The target is competence protein ComFB, with the sequence: MLNISNYYERLVIDQLWRLAEQADEPFSQAFQEDVACLALNKLPPCYVRNTIDKGINVNEQQYQEMAGAVDIAVEQAIQQVLRRPREHRND

The starting binder is this nanobody, numbered sequentially along its chain: DVQLVESGGGLVQPGGSLRLSCAASGFTFSRSFMGWFRQAPGKEREFIGAIMGRGNKPFYAISEKGRFTISRDNSKNTLYLQMNSLRPEDTAVYYCAKINVRAGEDSEMHYYWGQGTLVTVSS

This is the structural model for those sequences.
Amino acid sequence: MLNISNYYERLVIDQLWRLAEQADEPFSQAFQEDVACLALNKLPPCYVRNTIDKGINVNEQQYQEMAGAVDIAVEQAIQQVLRRPREHRND
Amino acid sequence: DVQLVESGGGLVQPGGSLRLSCAASGFTFSRSFMGWFRQAPGKEREFIGAIMGRGNKPFYAISEKGRFTISRDNSKNTLYLQMNSLRPEDTAVYYCAKINVRAGEDSEMHYYWGQGTLVTVSS
């Protein structure tokens, strides 16, 4: 098992938490997972062995560019999720 | 029981405006994501946009060009859709929706729908 992760995962989760705080209500697990998957698939790969080391080595301009890309990706993902209704499933 | 009743549809000339209303009951409206969809004859249902319960942040479909504005009045449990510069291709049945995206709602993110209100744009 490789010990690697995508740095954008943290940034996407943080953005979802900020939106939930604006609404003063938590989002469902299903909504968060659907949005996160779509948002991460819109972002460039950024795999690292250590997310802390990546965070330390990103300058302020790079961070603002990454945060801006995350904001756009999450907003686009949310509208995609909201326009695809999940009908009652037969399980 | 969740109930959503759309009103305000009708016949309007191209270039005109119309405001749709959706009266909501049976749930805490002020905390719910609400949305508008439409369905033209023979076409798939089309997402117009949605709005958060608190904070009033709207999310519009990418194809929307700013002609439509979603708003809500939590004191009246009413969702609105302001439609401007209407064109014949806007002719459709417009549906109000409650969108289950919050913790404690249906985890499968399904929708509750109103019966719809017909908007016809024709000279």

Every structure and every effect on binding described here is a computational prediction, not a measurement.

Step 1 changes glutamate 108 to glutamine in the binder's CDR3 and is predicted to be harmless, with no gain either. Glu108 forms a salt bridge with the target's Arg89 but also lies near its negatively charged Asp91, whereas the neutral glutamine only grazes target Arg86 and Glu87. Losing an attraction and a repulsion together may roughly cancel out. The starting sequence remains the working design.

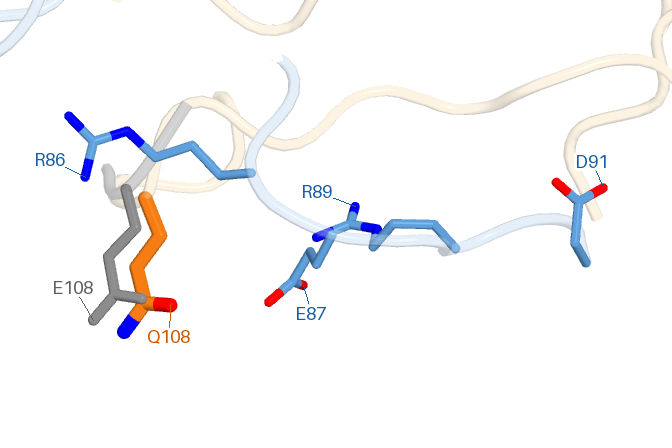
Glutamate 108 to glutamine, with the old side chain in gray, the new one in orange, and target Arg86, Glu87, Arg89 and Asp91 in blue. In every panel, a dashed line is a polar contact in that particular model; the text counts only contacts that most of the models share.

Step 2 changes phenylalanine 33 to tyrosine in CDR1, and the variant ranks far worse. Phe33 rests against the target's Phe27, but with tyrosine the binder has no reliable placement. The only addition is a hydroxyl, which suggests that this nonpolar spot tolerates extra length or polarity poorly.

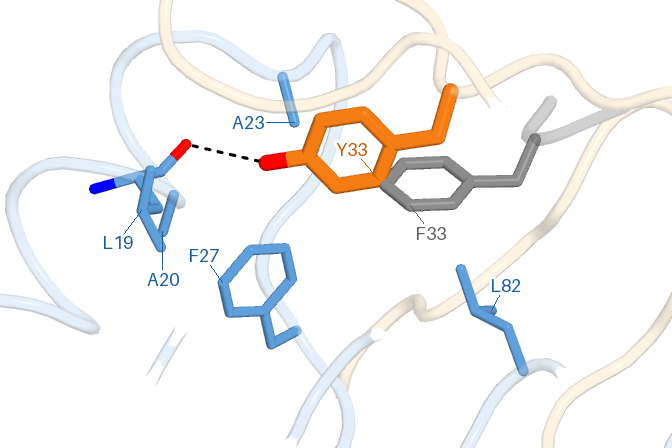
Phenylalanine 33 to tyrosine, with target Leu19, Ala20, Ala23, Phe27 and Leu82.

Step 3 changes phenylalanine 33 to methionine, which is predicted to strengthen binding. Met33 lies against the target's Leu82 instead of Phe27. The binder's Met52 takes up the contact with target Phe27 and its Phe47 reaches target Gln79, although its Phe59 leaves Leu82. A flexible, nonpolar side chain may let these surfaces settle together better than a rigid ring does. This becomes the working design.

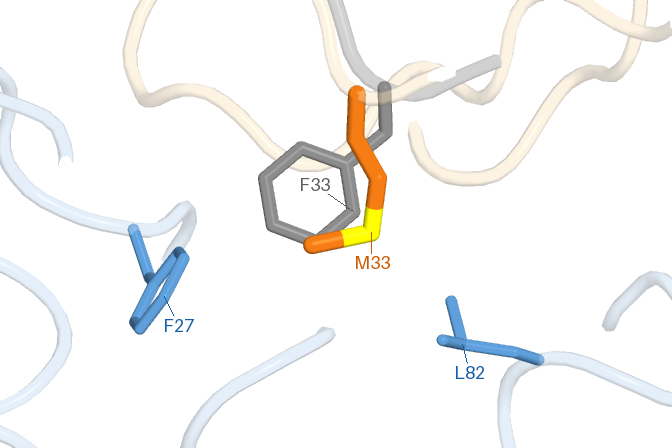
Phenylalanine 33 to methionine, with target Phe27 and Leu82.

Step 4 combines phenylalanine 59 to tyrosine in CDR2 with isoleucine 99 to valine in CDR3. It scores far below the working design. Phe59 and Ile99 cover the target's Ile78 and Leu82 respectively, and the variant yields no dependable complex. Either adding a hydroxyl or removing a carbon could spoil this hydrophobic packing, but the two effects cannot be separated.

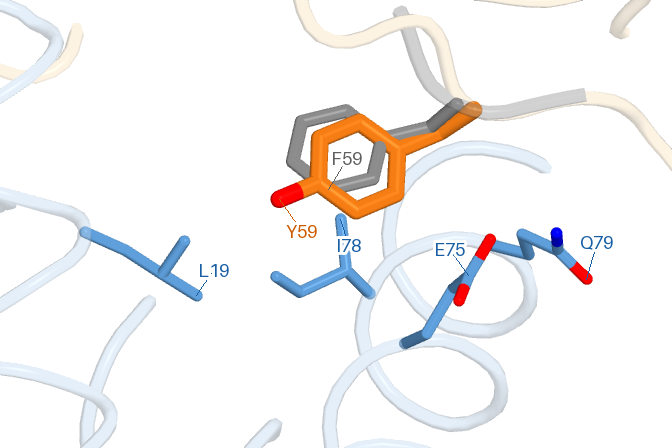
Phenylalanine 59 to tyrosine, with target Leu19, Glu75, Ile78 and Gln79.

Step 5 changes valine 101 to tyrosine and tyrosine 111 to tryptophan, both in CDR3. The result is expected to be a much weaker binder. Val101 sits against target Phe27 and Phe31 and pairs its backbone with that of Ser28. Tyr111 hydrogen-bonds to the backbone of target Leu82 and leans on Pro85. The larger rings may not fit these places, though the variant's position is too uncertain to show which is responsible.

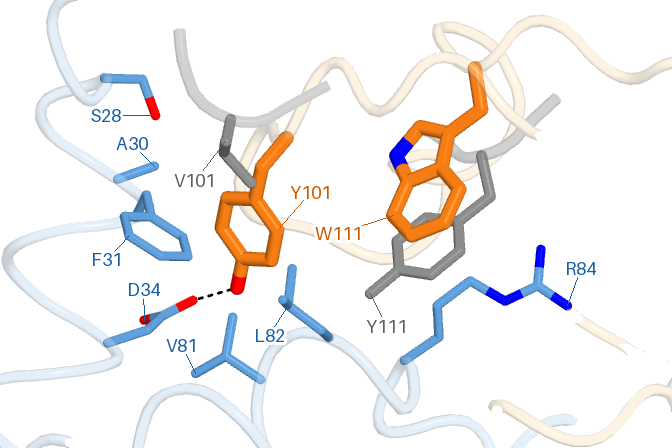
Valine 101 to tyrosine and tyrosine 111 to tryptophan, with target residues including Ser28, Phe31, Val81 and Leu82.

Step 6 pairs arginine 31 to asparagine with methionine 33 to histidine in CDR1, and is predicted to be very harmful. In the working design Arg31 only brushes target Glu25, while Met33 meets target Leu82. No convincing bound arrangement emerges for the variant. A polar ring beside that leucine is a plausible cause, in line with tyrosine at position 33, but it is not tested alone.

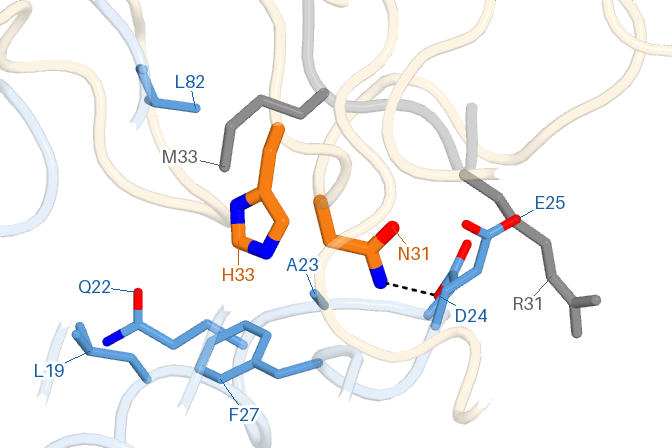
Methionine 33 to histidine and arginine 31 to asparagine, with target residues including Glu25, Phe27 and Leu82.

Step 7 changes tyrosine 111 to histidine, which ranks far worse. The binder can no longer be placed with confidence. Histidine is shorter and more polar, so it probably cannot both reach the backbone of target Leu82 and cover Pro85 as tyrosine does.

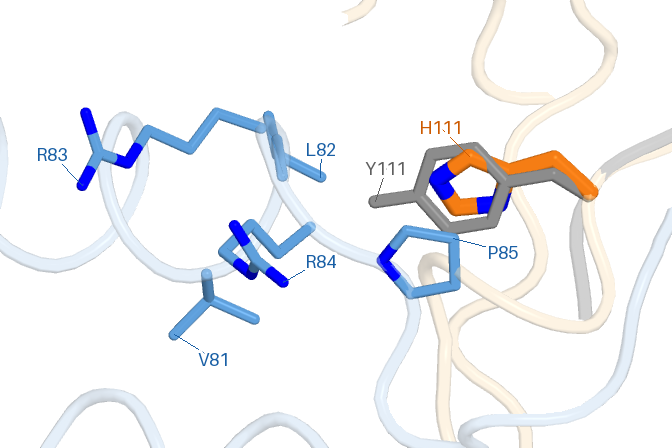
Tyrosine 111 to histidine, overlaid on the earlier design's pose, with target Val81 through Pro85.

Step 8 changes alanine 50 to threonine in CDR2 and glutamate 108 to threonine in CDR3. Together they are predicted to weaken binding greatly. Both original residues make only glancing contact, Ala50 with target Leu82 and Glu108 with target Ser28, Gln29 and Ala30. These light contacts do not explain the loss, and the variant offers no trustworthy structure to inspect.

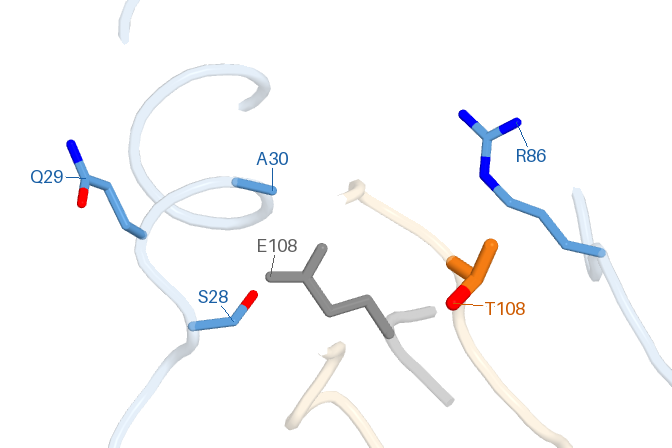
Glutamate 108 to threonine, with target Ser28, Gln29, Ala30 and Arg86.

Step 9 changes arginine 102 to phenylalanine and methionine 109 to tyrosine in CDR3, and the pair is predicted to be helpful. Arg102 lies against target Glu25 alone, whereas Phe102 also covers the nonpolar Ala23 and Phe27. Tyr109 keeps methionine's contacts with target Phe31 and Arg86, adds Ala30, Asp34 and Val81, and hydrogen-bonds to Asp34 and the Ala30 backbone. Both rings cover more of the target, so this step cannot assign the credit. Both enter the working design.

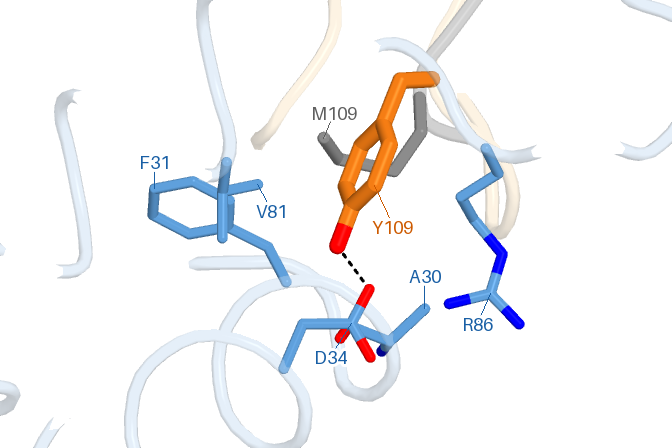
Methionine 109 to tyrosine, with target Ala30, Phe31, Asp34, Val81 and Arg86.

Step 10 changes alanine 50 to arginine and glycine 55 to glutamine in CDR2, and scores far below the working design. Arg50 gains a salt bridge with target Glu75. Gln55 rests on target Gln22 and forms a backbone hydrogen bond with it, where glycine has no lasting contact. However, the binder's Met33, Phe47 and Phe59 lose their packing against target Leu82, Arg83 and Ile78 respectively. The new polar contacts seem a poor trade for that packing.

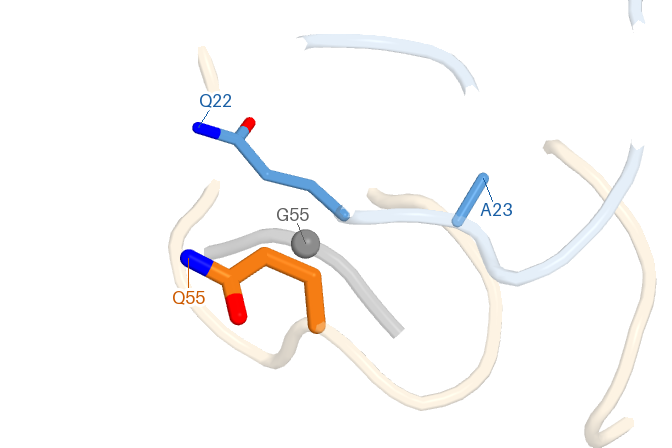
Glycine 55 to glutamine, with target Gln22 and Ala23.

Step 11 changes tyrosine 109 to methionine and ranks better, becoming the working design. The restored methionine touches only target Phe31, giving up tyrosine's hydrogen bonds and wider packing. Elsewhere the binder's Phe59 regains target Leu82, while its Met52 leaves target Phe27. The local contacts do not explain the gain, though better coverage of Leu82 may contribute. This design differs from that of step 3 only by Phe102, which identifies that residue as the helpful part of step 9.

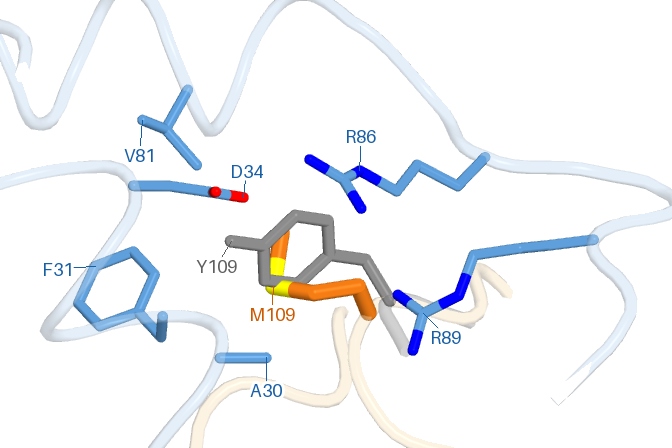
Tyrosine 109 to methionine, with target Ala30, Phe31, Asp34, Val81, Arg86 and Arg89.

Step 12 changes alanine 103 to serine and tyrosine 111 to isoleucine in CDR3, giving what is expected to be a weaker binder. Ser103 keeps alanine's packing and backbone hydrogen bond with target Pro26. Ile111 still meets target Pro85, but the hydrogen bonds that tyrosine makes to the backbone of Val81 and Leu82 are gone. Their loss is the likelier cause, although the serine is not tested separately.

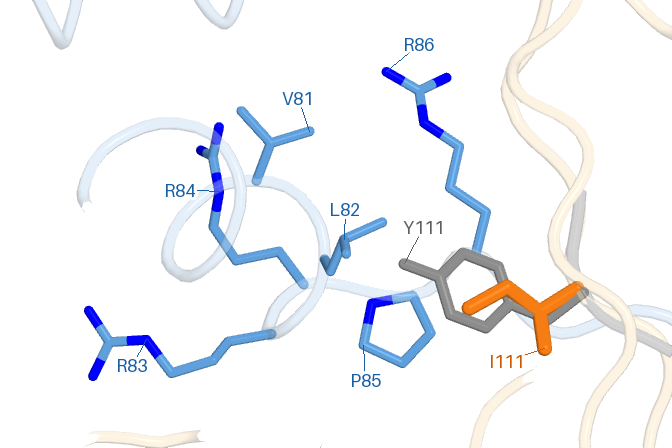
Tyrosine 111 to isoleucine, with target Val81 through Arg86.

Step 13 combines proline 58 to histidine in CDR2 with valine 101 to leucine in CDR3. It ranks far worse. Position 58 only skims target Glu75 with either residue. Leu101 still meets target Phe27 and Phe31 but keeps only part of valine's hydrogen bonding to Ser28. The binder's Met33, Arg54 and Met109 also lose their packing on target Leu82, Ala23 and Phe31 respectively. The longer leucine may push the surfaces apart, or removing proline may loosen CDR2.

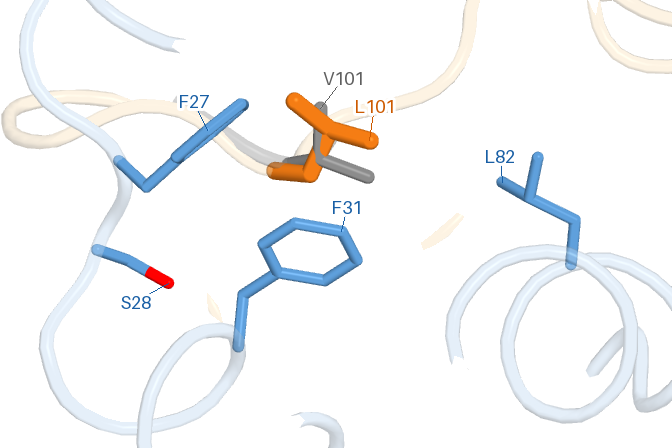
Valine 101 to leucine, with target Phe27, Ser28, Phe31 and Leu82.

Step 14 changes alanine 103 to aspartate and methionine 109 to tyrosine, and is predicted to weaken binding. Asp103 holds target Pro26 just as alanine does. Tyr109 again reaches beyond target Phe31 and hydrogen-bonds to Asp34 and the Ala30 backbone. As in step 11, the richer contacts bring no advantage, perhaps because burying polar groups costs as much as the new bonds return. Aspartate near the target's acidic Asp24 and Glu25 could also carry a penalty.

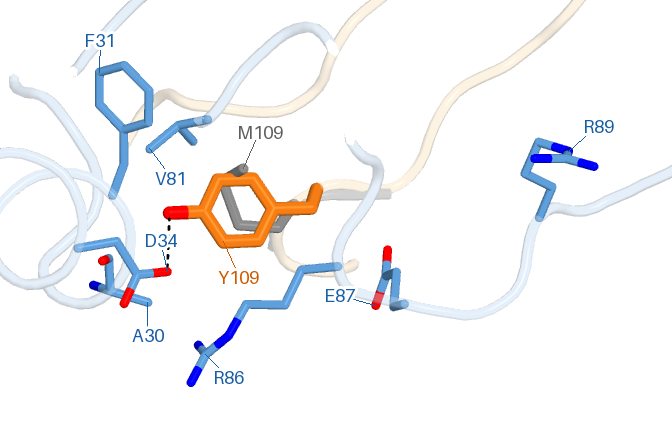
Methionine 109 to tyrosine, with target residues including Ala30, Phe31, Asp34, Val81 and Arg86.

Step 15 changes valine 101 to serine, which is predicted to be very harmful. Valine fills the space against target Phe27 and Phe31, and with serine the modelled complex becomes unreliable. Serine could in principle make the same backbone bonds to target Ser28, so the missing nonpolar bulk is the probable cause.

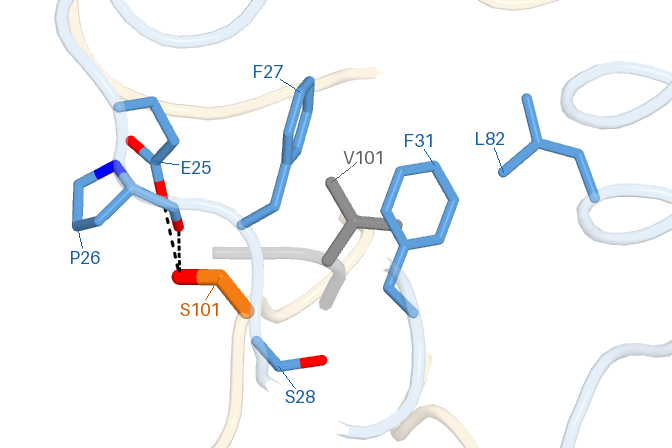
Valine 101 to serine, with target Glu25 through Ser28, Phe31 and Leu82.

Step 16 changes arginine 54 to lysine in CDR2 and scores about level with the working design. Lysine preserves the salt bridge with target Asp24 and the packing against Ala23, and also lies along Asp24. Either long, positive side chain appears to serve, and Arg54 stays.

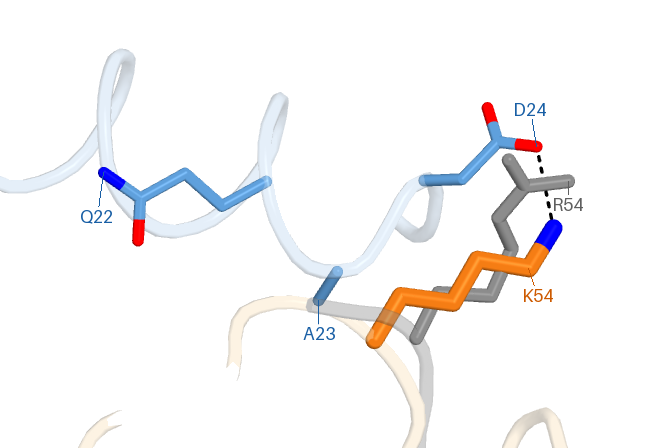
Arginine 54 to lysine, with target Gln22, Ala23 and Asp24.

Step 17, arginine 31 to serine in CDR1, is predicted to be harmless. Serine still touches target Glu25 but loses the salt bridge that arginine makes with it. That bridge seems to add little, as is common for charge pairs exposed to water. With no gain from the change, the working design keeps Arg31.

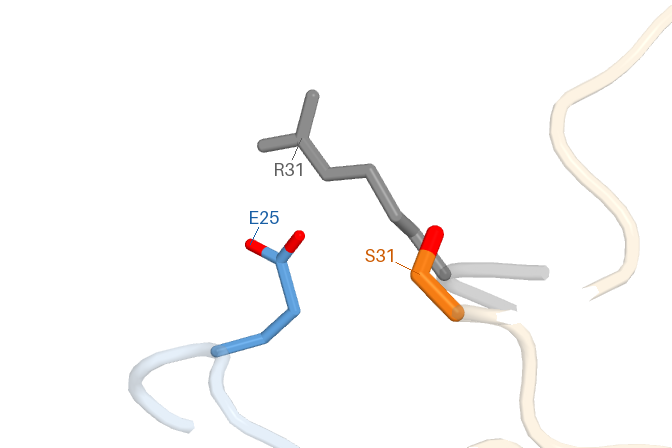
Arginine 31 to serine, with target Glu25.

Step 18 changes valine 101 to tyrosine, this time alone, and ranks far worse. Valine's fit against target Phe27, Ser28 and Phe31 gives way to a complex with no well-defined arrangement. The ring is probably too large for a place where the two backbones meet. This change would be enough to account for step 5, so the effect of tryptophan at binder position 111 remains unknown.

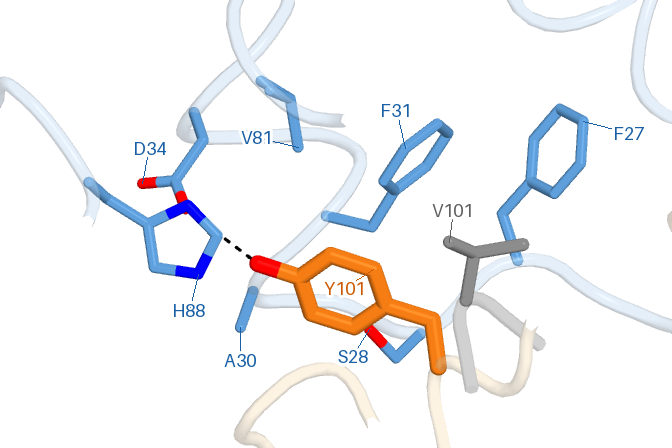
Valine 101 to tyrosine, with target residues including Phe27, Ser28, Phe31 and Asp34.

Step 19 changes alanine 50 to isoleucine and is predicted to weaken binding sharply. Isoleucine presses against target Leu82, which alanine scarcely reaches, but the binder's Met33, Phe59 and Ile99 all lose contact with that leucine. The bulkier residue appears to crowd out its neighbors. A need for a small side chain here also fits the threonine and arginine variants of steps 8 and 10.

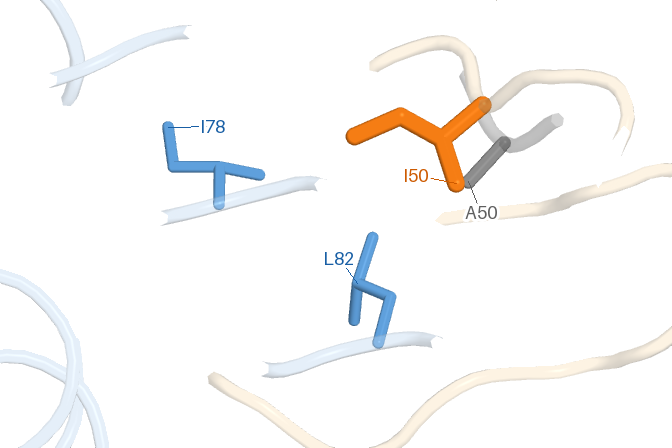
Alanine 50 to isoleucine, with target Ile78 and Leu82.

The best design overall is the working design from step 11: DVQLVESGGGLVQPGGSLRLSCAASGFTFSRSMMGWFRQAPGKEREFIGAIMGRGNKPFYAISEKGRFTISRDNSKNTLYLQMNSLRPEDTAVYYCAKINVFAGEDSEMHYYWGQGTLVTVSS

It carries two changes from the start, phenylalanine 33 to methionine and arginine 102 to phenylalanine. It ranks far better than the starting nanobody, and its interface is predicted with moderate confidence.

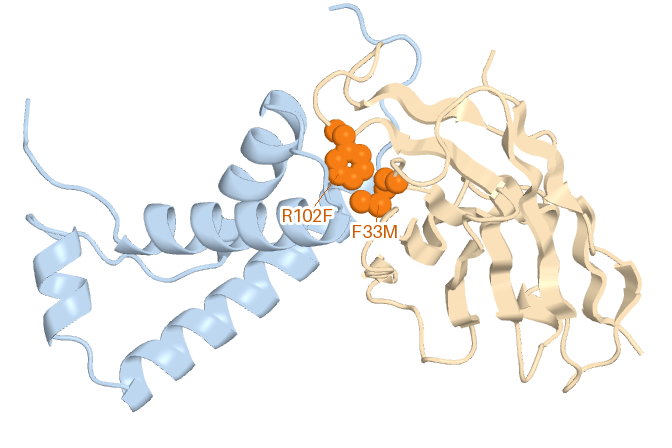
The whole final complex, with the target in pale blue, the binder in pale orange and the side chains that differ from the start as orange spheres.

Against ComFB, the predictions favor closely fitted nonpolar packing around the target's Leu82 and across its Phe27 and Phe31. The binder surrounds Leu82 with Met33, Phe47, Phe59 and Ile99. Flexible methionine is the best residue tried at position 33, and a small alanine at position 50 appears to leave room for the group. In CDR3, position 101 favors the compact, hydrophobic valine, and position 102 favors phenylalanine over arginine, lying across target Ala23, Glu25 and Phe27. Hydrogen bonds to the target's backbone hold this loop in the modelled complex, running from binder Val101 to Ser28, from Ala103 to Pro26, and from Tyr111 to Val81 and Leu82. Tyrosine is accordingly preferred at position 111, while methionine is preferred to tyrosine at 109.

The charged binder positions are more forgiving, accepting serine at 31, lysine at 54 and glutamine at 108 with little predicted effect. The predictions argue against polar rings at 33, bulk at 50, larger or polar side chains at 101, and residues at 111 that cannot reach the target's backbone. They also disfavor gaining a salt bridge or hydrogen bond at the expense of the packing around the target's Leu82.